Binder substitutions against a DUF835 domain-containing protein from Thermococcus

The target is a DUF835 domain-containing protein from Thermococcus.

Target sequence: MLMRGKIESKSPKVLSYTYLPRLISLTPDRKILITRKIPGEFSNSNVVHIWVTKLRHPQAVEPTNLHIIEQRAWDLLSTGGAKSVILDAFEYLLLENGLEKTLRFVGKLRDIALLSNADFYVTVGDGVDERVLAMLKRIVE

Starting binder, a minibinder: VLSRRQRRRLRRLLREYRFYVRRLRSFMREIRRNGGVSSEQIDAMYNLFQNLLDDVYDFLFEDVQ

Structure prediction before any mutation:
Amino acid sequence: MLMRGKIESKSPKVLSYTYLPRLISLTPDRKILITRKIPGEFSNSNVVHIWVTKLRHPQAVEPTNLHIIEQRAWDLLSTGGAKSVILDAFEYLLLENGLEKTLRFVGKLRDIALLSNADFYVTVGDGVDERVLAMLKRIVE
Amino acid sequence: VLSRRQRRRLRRLLREYRFYVRRLRSFMREIRRNGGVSSEQIDAMYNLFQNLLDDVYDFLFEDVQ
């Protein structure tokens, strides 16, 4: 509906959290989903679920263990195990790690995805500070 | 003598280094095969290298002294 004529002359990579279902179904390819949502919510989707939580679970990663998320993304993308990355945990990571570490982490994920010719998306909620959102868009887009 | 925390951090750093070297080799091979790469890919390699250097610096001057 929205993209006509010169389709996708520039595709946004920082999107509202409401776009998450659409991003997951955008292509049939496997996607790395980094999210606070429990794995059952997307169990029938073609995703590798990285559950950001302080709870113990085989798919869980503690929010301060950014390096584990980075290593999983690197391994999956480099072996062809996934074709895109969706970060749906930005605010939670921001809360738990602070601005500098979170933006550095986002930049690493974007660079890892780029080097693997994979798409990278970040979903955000309504409450993200305008300055932080601008910084995020500059890194991702 | 490194503490348990410091040894764990060093292992993480060495793993990050090995991942970067592997990617760099693949990147250089791609340049040779294709006659080039995009400026965004060059920037990505540079940014990942800078992050690695920052991590090395922080480890050496914050954790090891």

Every structure and every outcome below is computed: each verdict is a prediction model's opinion of the interface, and none was measured in a laboratory.

1. Does lysine in place of Gln41, in the binder's helix 2, tend to improve or spoil binding to the target?
Result: It is predicted to improve it, by a large margin, so Lys41 joins the current lead. Gln41 only comes near the target's Leu114, Leu115 and Asn117. Lys41 rests against both leucines and hydrogen-bonds to Asn117. Lysine probably suits the spot because its long chain can lie along greasy residues while its charged end meets a polar one. Nearby, the binder's Glu40 also gains contact with the target's Arg110.

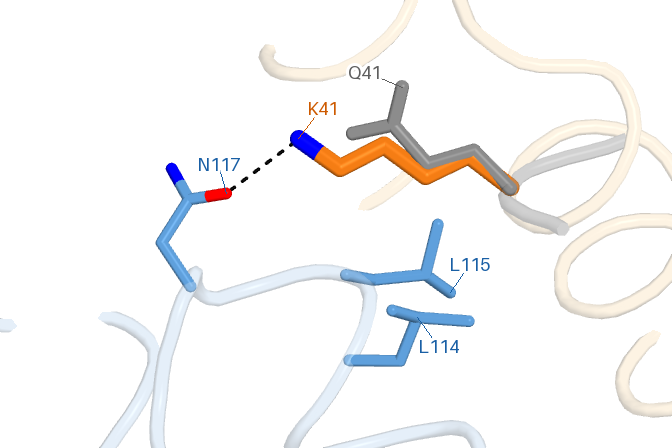
Lysine in place of Gln41 near the target's Leu114, Leu115 and Asn117, with the old side chain gray, the new one orange and the target's residues blue. In every panel, a dashed line is a polar contact in that particular model; the text follows the consensus of the predictions, so the two can differ.

2. Does a mutant with phenylalanine in place of Glu40 and aspartate in place of Asn47, both in helix 2, favour binding or disfavour it?
Result: It disfavours it, with far worse binding predicted, and the current lead stays. Glu40 forms a salt bridge with the target's Arg110 and touches Leu114, whereas Phe40 finds no lasting partner. Asn47 lies close to the target's Asp111, and Asp47 presses a second negative charge against it. Lost attraction at one position and added repulsion at the other may both contribute, but the pair cannot be separated here.

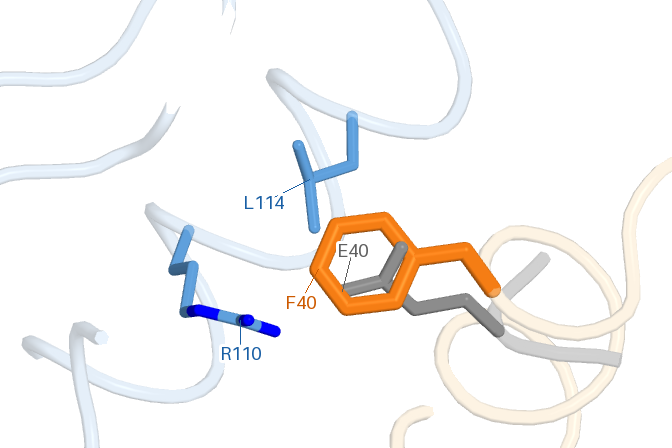
Phenylalanine in place of Glu40 near the target's Arg110 and Leu114.

3. Isoleucine in place of Lys41 might wreck binding. Is that a fair worry?
Result: Yes, binding is predicted to be far worse, and Lys41 is kept. In the current lead, Lys41 touches the target's Leu114 and Leu115 and hydrogen-bonds to Asn117. The model cannot place Ile41 reliably, so its contacts say little. A likely reason is that isoleucine, though greasy enough for the leucines, has no polar end to offer Asn117.

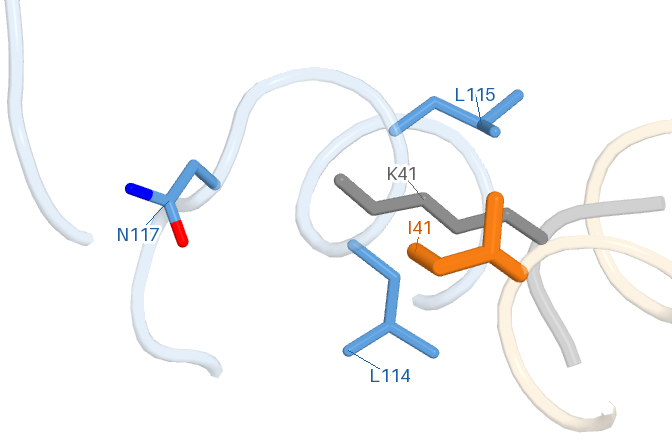
Isoleucine in place of Lys41 near the target's Leu114, Leu115 and Asn117.

4. Is a mutant with glutamine in place of Arg23, in helix 1, and proline in place of Met45, in helix 2, worth pursuing for binding?
Result: No, it is predicted to bind worse, and the current lead is unchanged. Gln23 keeps the hydrogen bond to the target's Ser116 and the contact with Leu115, and adds Ser78, but it gives up Trp74. Pro45 still touches Leu115, as Met45 does. Glu40 loses its contacts with Arg110 and Leu114, and Lys41 its contact with Leu115. Proline fits poorly inside a helix, which might explain the losses nearby, though the two substitutions came together.

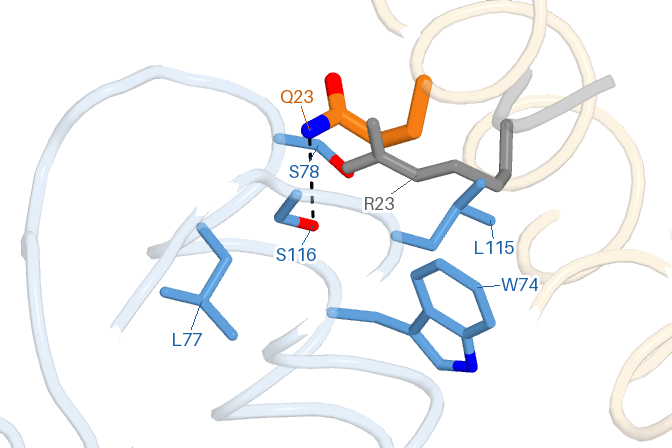
Glutamine in place of Arg23 near the target's Trp74, Leu77, Ser78, Leu115 and Ser116.

5. Does combining tyrosine in place of Glu16, in helix 1, with isoleucine in place of Leu48, in helix 2, reduce binding to the target?
Result: Yes, a plain reduction is predicted, and neither substitution is kept. Glu16 merely approaches the target's Lys108, while Tyr16 hydrogen-bonds to Glu70 and touches Gln71. Ile48 keeps Trp74, Asp111 and Ile112, gains Leu115 and drops Lys108. Elsewhere Arg23 leaves Trp74, Lys41 leaves Leu115, and Asp55 loses its salt bridge with Arg104. The new contacts may simply not repay those losses.

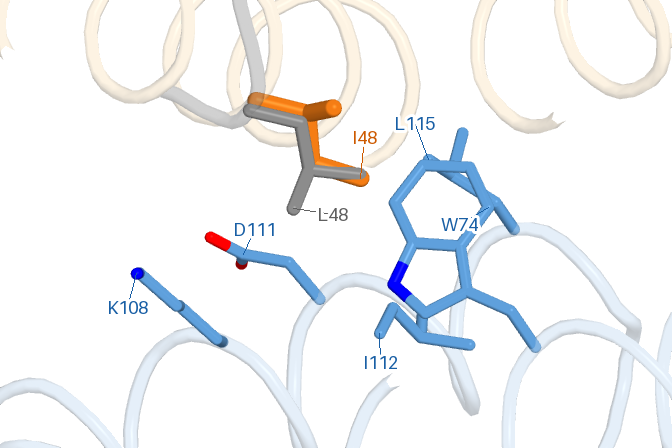
Isoleucine in place of Leu48 near the target's Trp74, Lys108, Asp111, Ile112 and Leu115.

6. Does the binder bind the target better with tyrosine in place of Asn51, in helix 2?
Result: Yes, better binding is predicted, and Tyr51 joins Lys41 in the current lead. Asn51 touches the target's Lys108, and Tyr51 covers both Lys108 and Arg104. A broad aromatic ring probably suits these two long, positively charged side chains. There is also movement in helix 1: Arg23 gains a salt bridge with Asp75 while losing its contacts with Leu115 and Ser116.

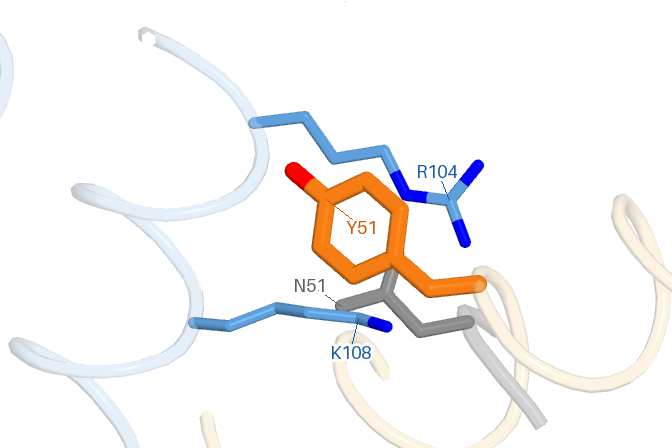
Tyrosine in place of Asn51 near the target's Arg104 and Lys108.

7. Would phenylalanine in place of Leu48, together with arginine in place of Tyr51, tend to improve or spoil binding?
Result: The pair is predicted to spoil it badly, so the current lead stands. The binder also shifts on the target. Phe48 keeps Ile112 and gains Leu115, but loses Trp74, Lys108 and Asp111. Arg51 forms a salt bridge with Asp111 and still touches Lys108, but no longer Arg104. One plausible cost is placing a positive charge where the target already has two, though this mutant cannot show which substitution matters more.

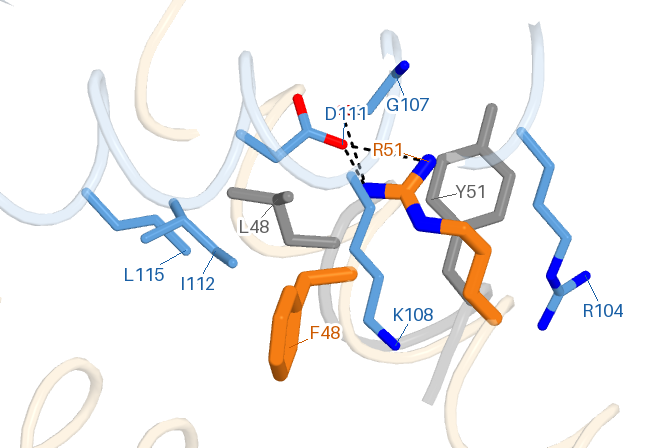
Phenylalanine in place of Leu48 and arginine in place of Tyr51, with the old binder laid onto the new pose, near the target's Arg104, Gly107, Lys108, Asp111, Ile112 and Leu115.

8. Does leucine in place of Phe19, in helix 1, with glutamate in place of Asp55, in helix 2, favour binding or disfavour it?
Result: It is expected to disfavour it, and the current lead stays. Leu19 keeps the target's Gln71 and Trp74 but loses Asp75. Glu55 exchanges the salt bridge with Arg104 for one with Lys108. Arg23 loses its salt bridge with Asp75 while Arg22 gains one. With so many partners traded, the contacts give no clear reason, and the blame cannot be assigned to either substitution.

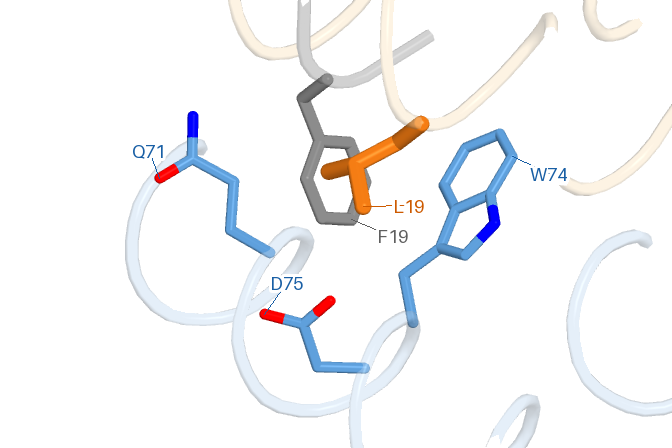
Leucine in place of Phe19 near the target's Gln71, Trp74 and Asp75.

9. Should lysine in place of Phe27, in helix 1, and tryptophan in place of Asp55 cause concern about binding?
Result: Yes, far worse binding is predicted, and both are dropped. Phe27 sits against the target's Leu115, and Asp55 forms a salt bridge with Arg104. Neither replacement can be placed with any certainty. The chemistry hints at why: lysine brings charge to a greasy neighbour, and tryptophan has no negative charge for Arg104. The shares of the two remain unknown.

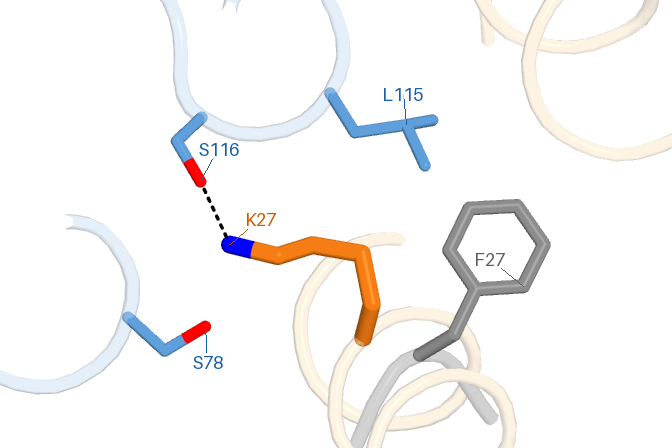
Lysine in place of Phe27 near the target's Ser78, Leu115 and Ser116.

10. Is a mutant with tyrosine in place of Phe19 and tryptophan in place of Tyr20, neighbours in helix 1, worth pursuing for binding?
Result: Not for binding, which is predicted to be about the same; the current lead is retained. Tyr19 keeps the target's Gln71, Trp74 and Asp75 and adds a hydrogen bond to Asp75. Trp20 only grazes Trp74, which Tyr20 touches properly. Glu16 gains a salt bridge with Lys108, while Arg23 loses its salt bridge with Asp75. Gains and losses may roughly cancel.

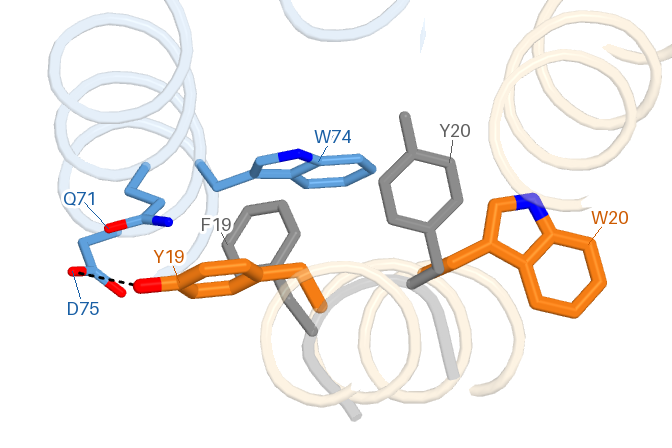
Tyrosine in place of Phe19 and tryptophan in place of Tyr20, with the old binder laid onto the new pose, near the target's Gln71, Trp74 and Asp75.

11. Does putting alanine in place of Arg12, in helix 1, and glutamine in place of Glu40 reduce binding to the target?
Result: Yes, binding is predicted to be worse, and the current lead holds. Ala12 still touches the target's His67, as Arg12 does, and Gln40 touches Leu114, which Glu40 only approaches. Glu16 and Asp55 even gain salt bridges with Lys108. These contacts do not explain the decline, and the two substitutions are not tested apart.

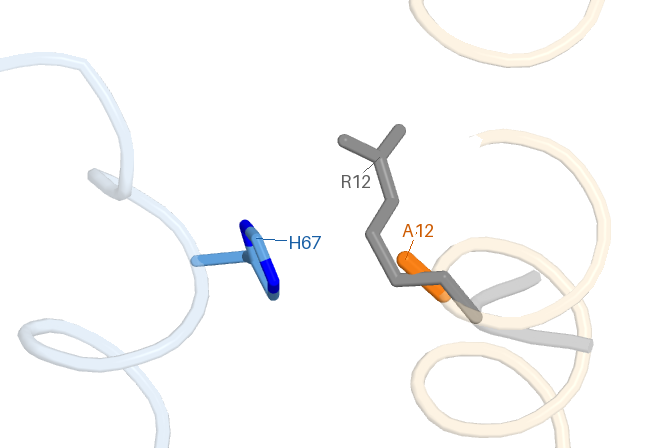
Alanine in place of Arg12 near the target's His67.

12. Does the binder bind the target better with glycine in place of Asp55?
Result: No, far worse binding is predicted, and Asp55 stays. Asp55 forms a salt bridge with the target's Arg104, while Gly55 has no side chain to make one and holds no steady contact. The binder shifts, and Arg23 loses its salt bridge with Asp75. Since this is a single substitution, the missing negative charge is a reasonable suspect.

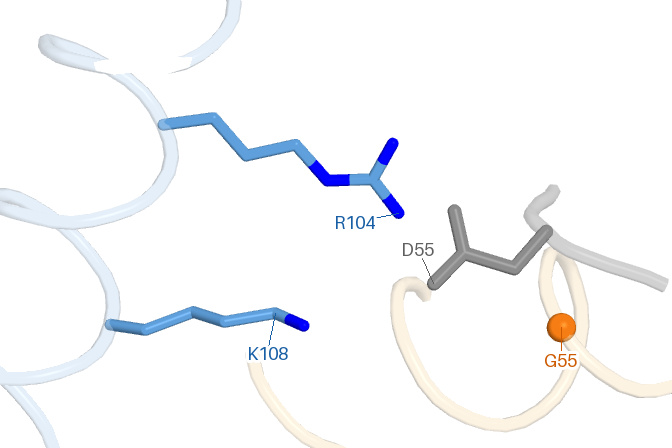
Glycine in place of Asp55 near the target's Arg104 and Lys108.

13. Does serine in place of Phe19 tend to improve or spoil binding?
Result: It seems to do neither; predicted binding is about the same, and Phe19 remains. Ser19 keeps the target's Trp74 but loses Gln71 and Asp75. Around it, Arg12 gains a hydrogen bond to His67 and Glu16 a salt bridge with Lys108, while Arg23 loses its salt bridge with Asp75. The neighbours' gains may make up for the smaller side chain.

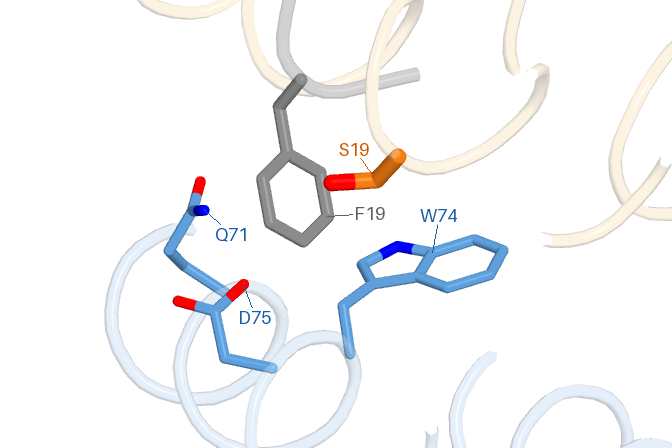
Serine in place of Phe19 near the target's Gln71, Trp74 and Asp75.

14. Does phenylalanine in place of Leu48, now alone, favour binding or disfavour it?
Result: It disfavours it, according to the prediction, and Leu48 is kept. Phe48 holds all of leucine's partners on the target, Trp74, Lys108, Asp111 and Ile112, and adds Leu115. Glu40 also gains a salt bridge with Arg110. The contacts therefore do not explain the loss, though the larger ring may fit less comfortably.

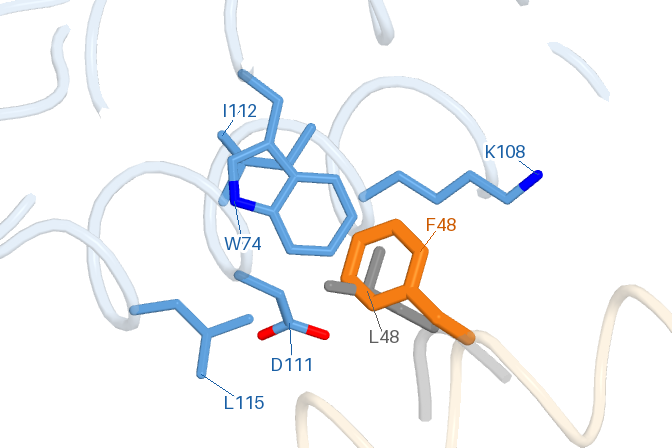
Phenylalanine in place of Leu48 near the target's Trp74, Lys108, Asp111, Ile112 and Leu115.

15. Is there reason to fear that phenylalanine in place of Arg12 and tryptophan in place of Tyr51 will harm binding?
Result: Yes, far worse binding is predicted, and the current lead is unchanged. Yet Phe12 still touches the target's His67, and Trp51 still touches Arg104 and Lys108. Elsewhere Arg23 loses its salt bridge with Asp75, and Met45 leaves Trp74. The direct contacts do not account for so large a drop, and the two substitutions cannot be told apart.

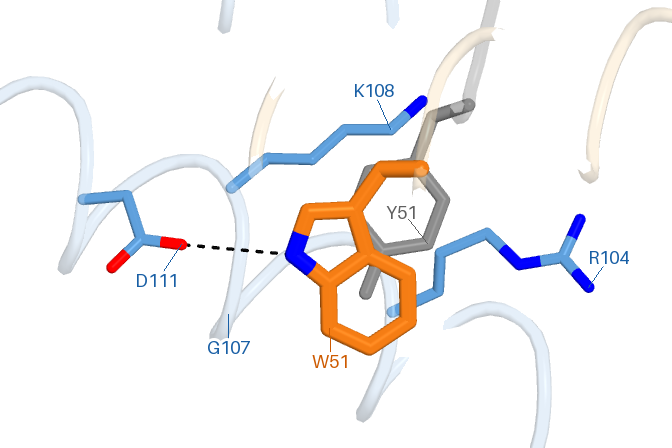
Tryptophan in place of Tyr51 near the target's Arg104, Gly107, Lys108 and Asp111.

16. Is a mutant with leucine in place of Phe19 and isoleucine in place of Arg23, both in helix 1, worth pursuing for binding?
Result: Yes, it is predicted to bind far better, and both substitutions join the current lead. Leu19 keeps the target's Gln71 and Trp74 and trades Asp75 for Glu70. Ile23 gives up a salt bridge with Asp75 and a hydrogen bond to Ser78, but keeps Trp74 and gains Ile112. A greasy side chain probably suits those last two. The credit still belongs to the pair.

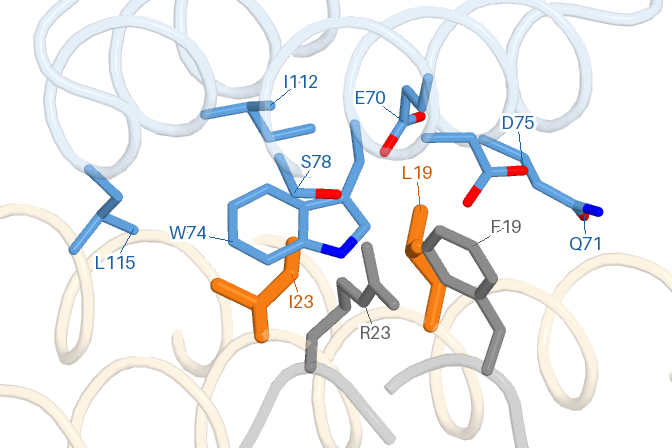
Leucine in place of Phe19 and isoleucine in place of Arg23 near the target's Glu70, Gln71, Trp74, Asp75, Ser78, Ile112 and Leu115.

17. Does aspartate in place of Arg12 reduce binding to the target?
Result: No, binding is predicted to hold at about the same level, and Arg12 stays. Arg12 hydrogen-bonds to the target's Asn65 and touches His67. Asp12 keeps the His67 contact and hydrogen-bonds to that residue instead. Both side chains are polar enough to find a partner here, which may be why the change of charge costs little.

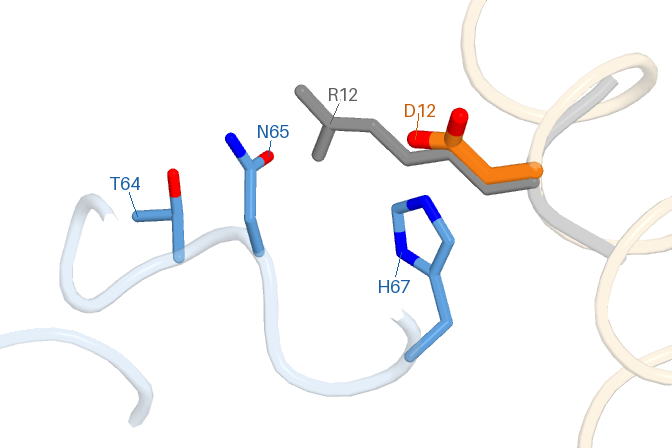
Aspartate in place of Arg12 near the target's Thr64, Asn65 and His67.

18. Does the binder bind the target better with leucine in place of Tyr20?
Result: No, worse binding is predicted, and Tyr20 stays. Tyr20 hydrogen-bonds to the target's Glu70, whereas Leu20 makes no steady contact, probably because it has no polar group to offer. Arg12 also loses its hydrogen bond to Asn65, and Glu16 leaves His67 and sits near Glu70, which has the same charge.

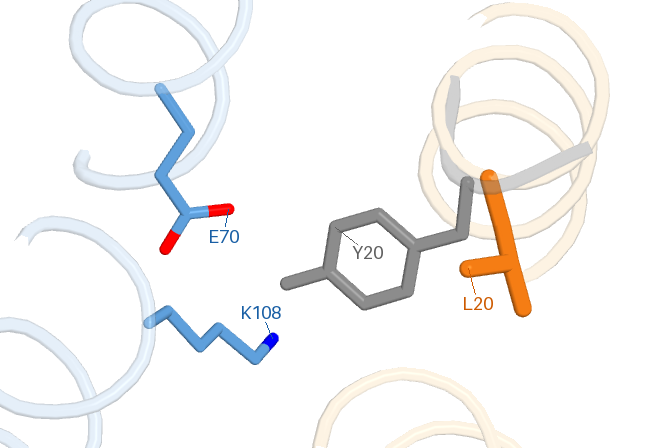
Leucine in place of Tyr20 near the target's Glu70 and Lys108.

The best design overall carries Leu19, Ile23, Lys41 and Tyr51, and is predicted to bind far better than the starting binder: VLSRRQRRRLRRLLREYRLYVRILRSFMREIRRNGGVSSEKIDAMYNLFQYLLDDVYDFLFEDVQ

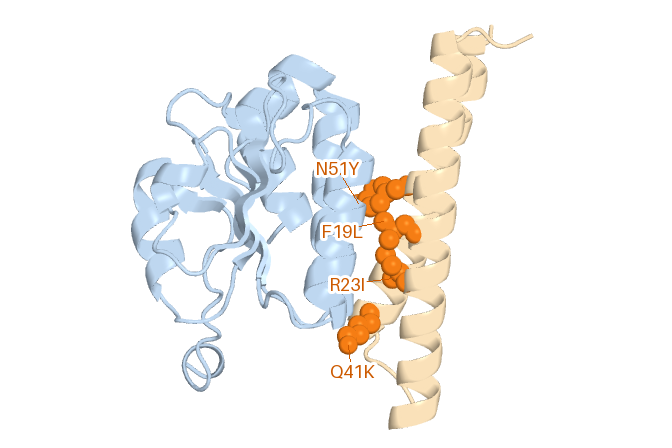
The whole final complex, with the target pale blue, the binder pale orange and the side chains that differ from the start shown as orange spheres.

What does this target want from a binder? The predictions favor two helices that meet both its greasy and its charged patches. In helix 1, position 23 faces Trp74 and Ile112 and appears to want a greasy side chain such as isoleucine, although that evidence comes from a pair. Position 19 is forgiving, and position 20 does better with tyrosine than with leucine. Position 12 accepts arginine or aspartate, while alanine and phenylalanine appear only in weaker pairs. Phe27, against Leu115, is best left greasy, since lysine there belongs to a much weaker pair.

In helix 2, position 41 wants a long side chain with a polar end, and lysine serves Leu114, Leu115 and Asn117 together. Position 48 favors leucine over phenylalanine. Position 51 favors tyrosine over asparagine beside Arg104 and Lys108, and arginine or tryptophan there comes only with poor pairs. Position 55 needs a negative charge for the same basic patch, and aspartate is the safest choice. The predictions also advise against adding negative charge beside Asp111, giving up Glu40 opposite Arg110, or placing proline within helix 2, though each of these warnings rests on paired substitutions.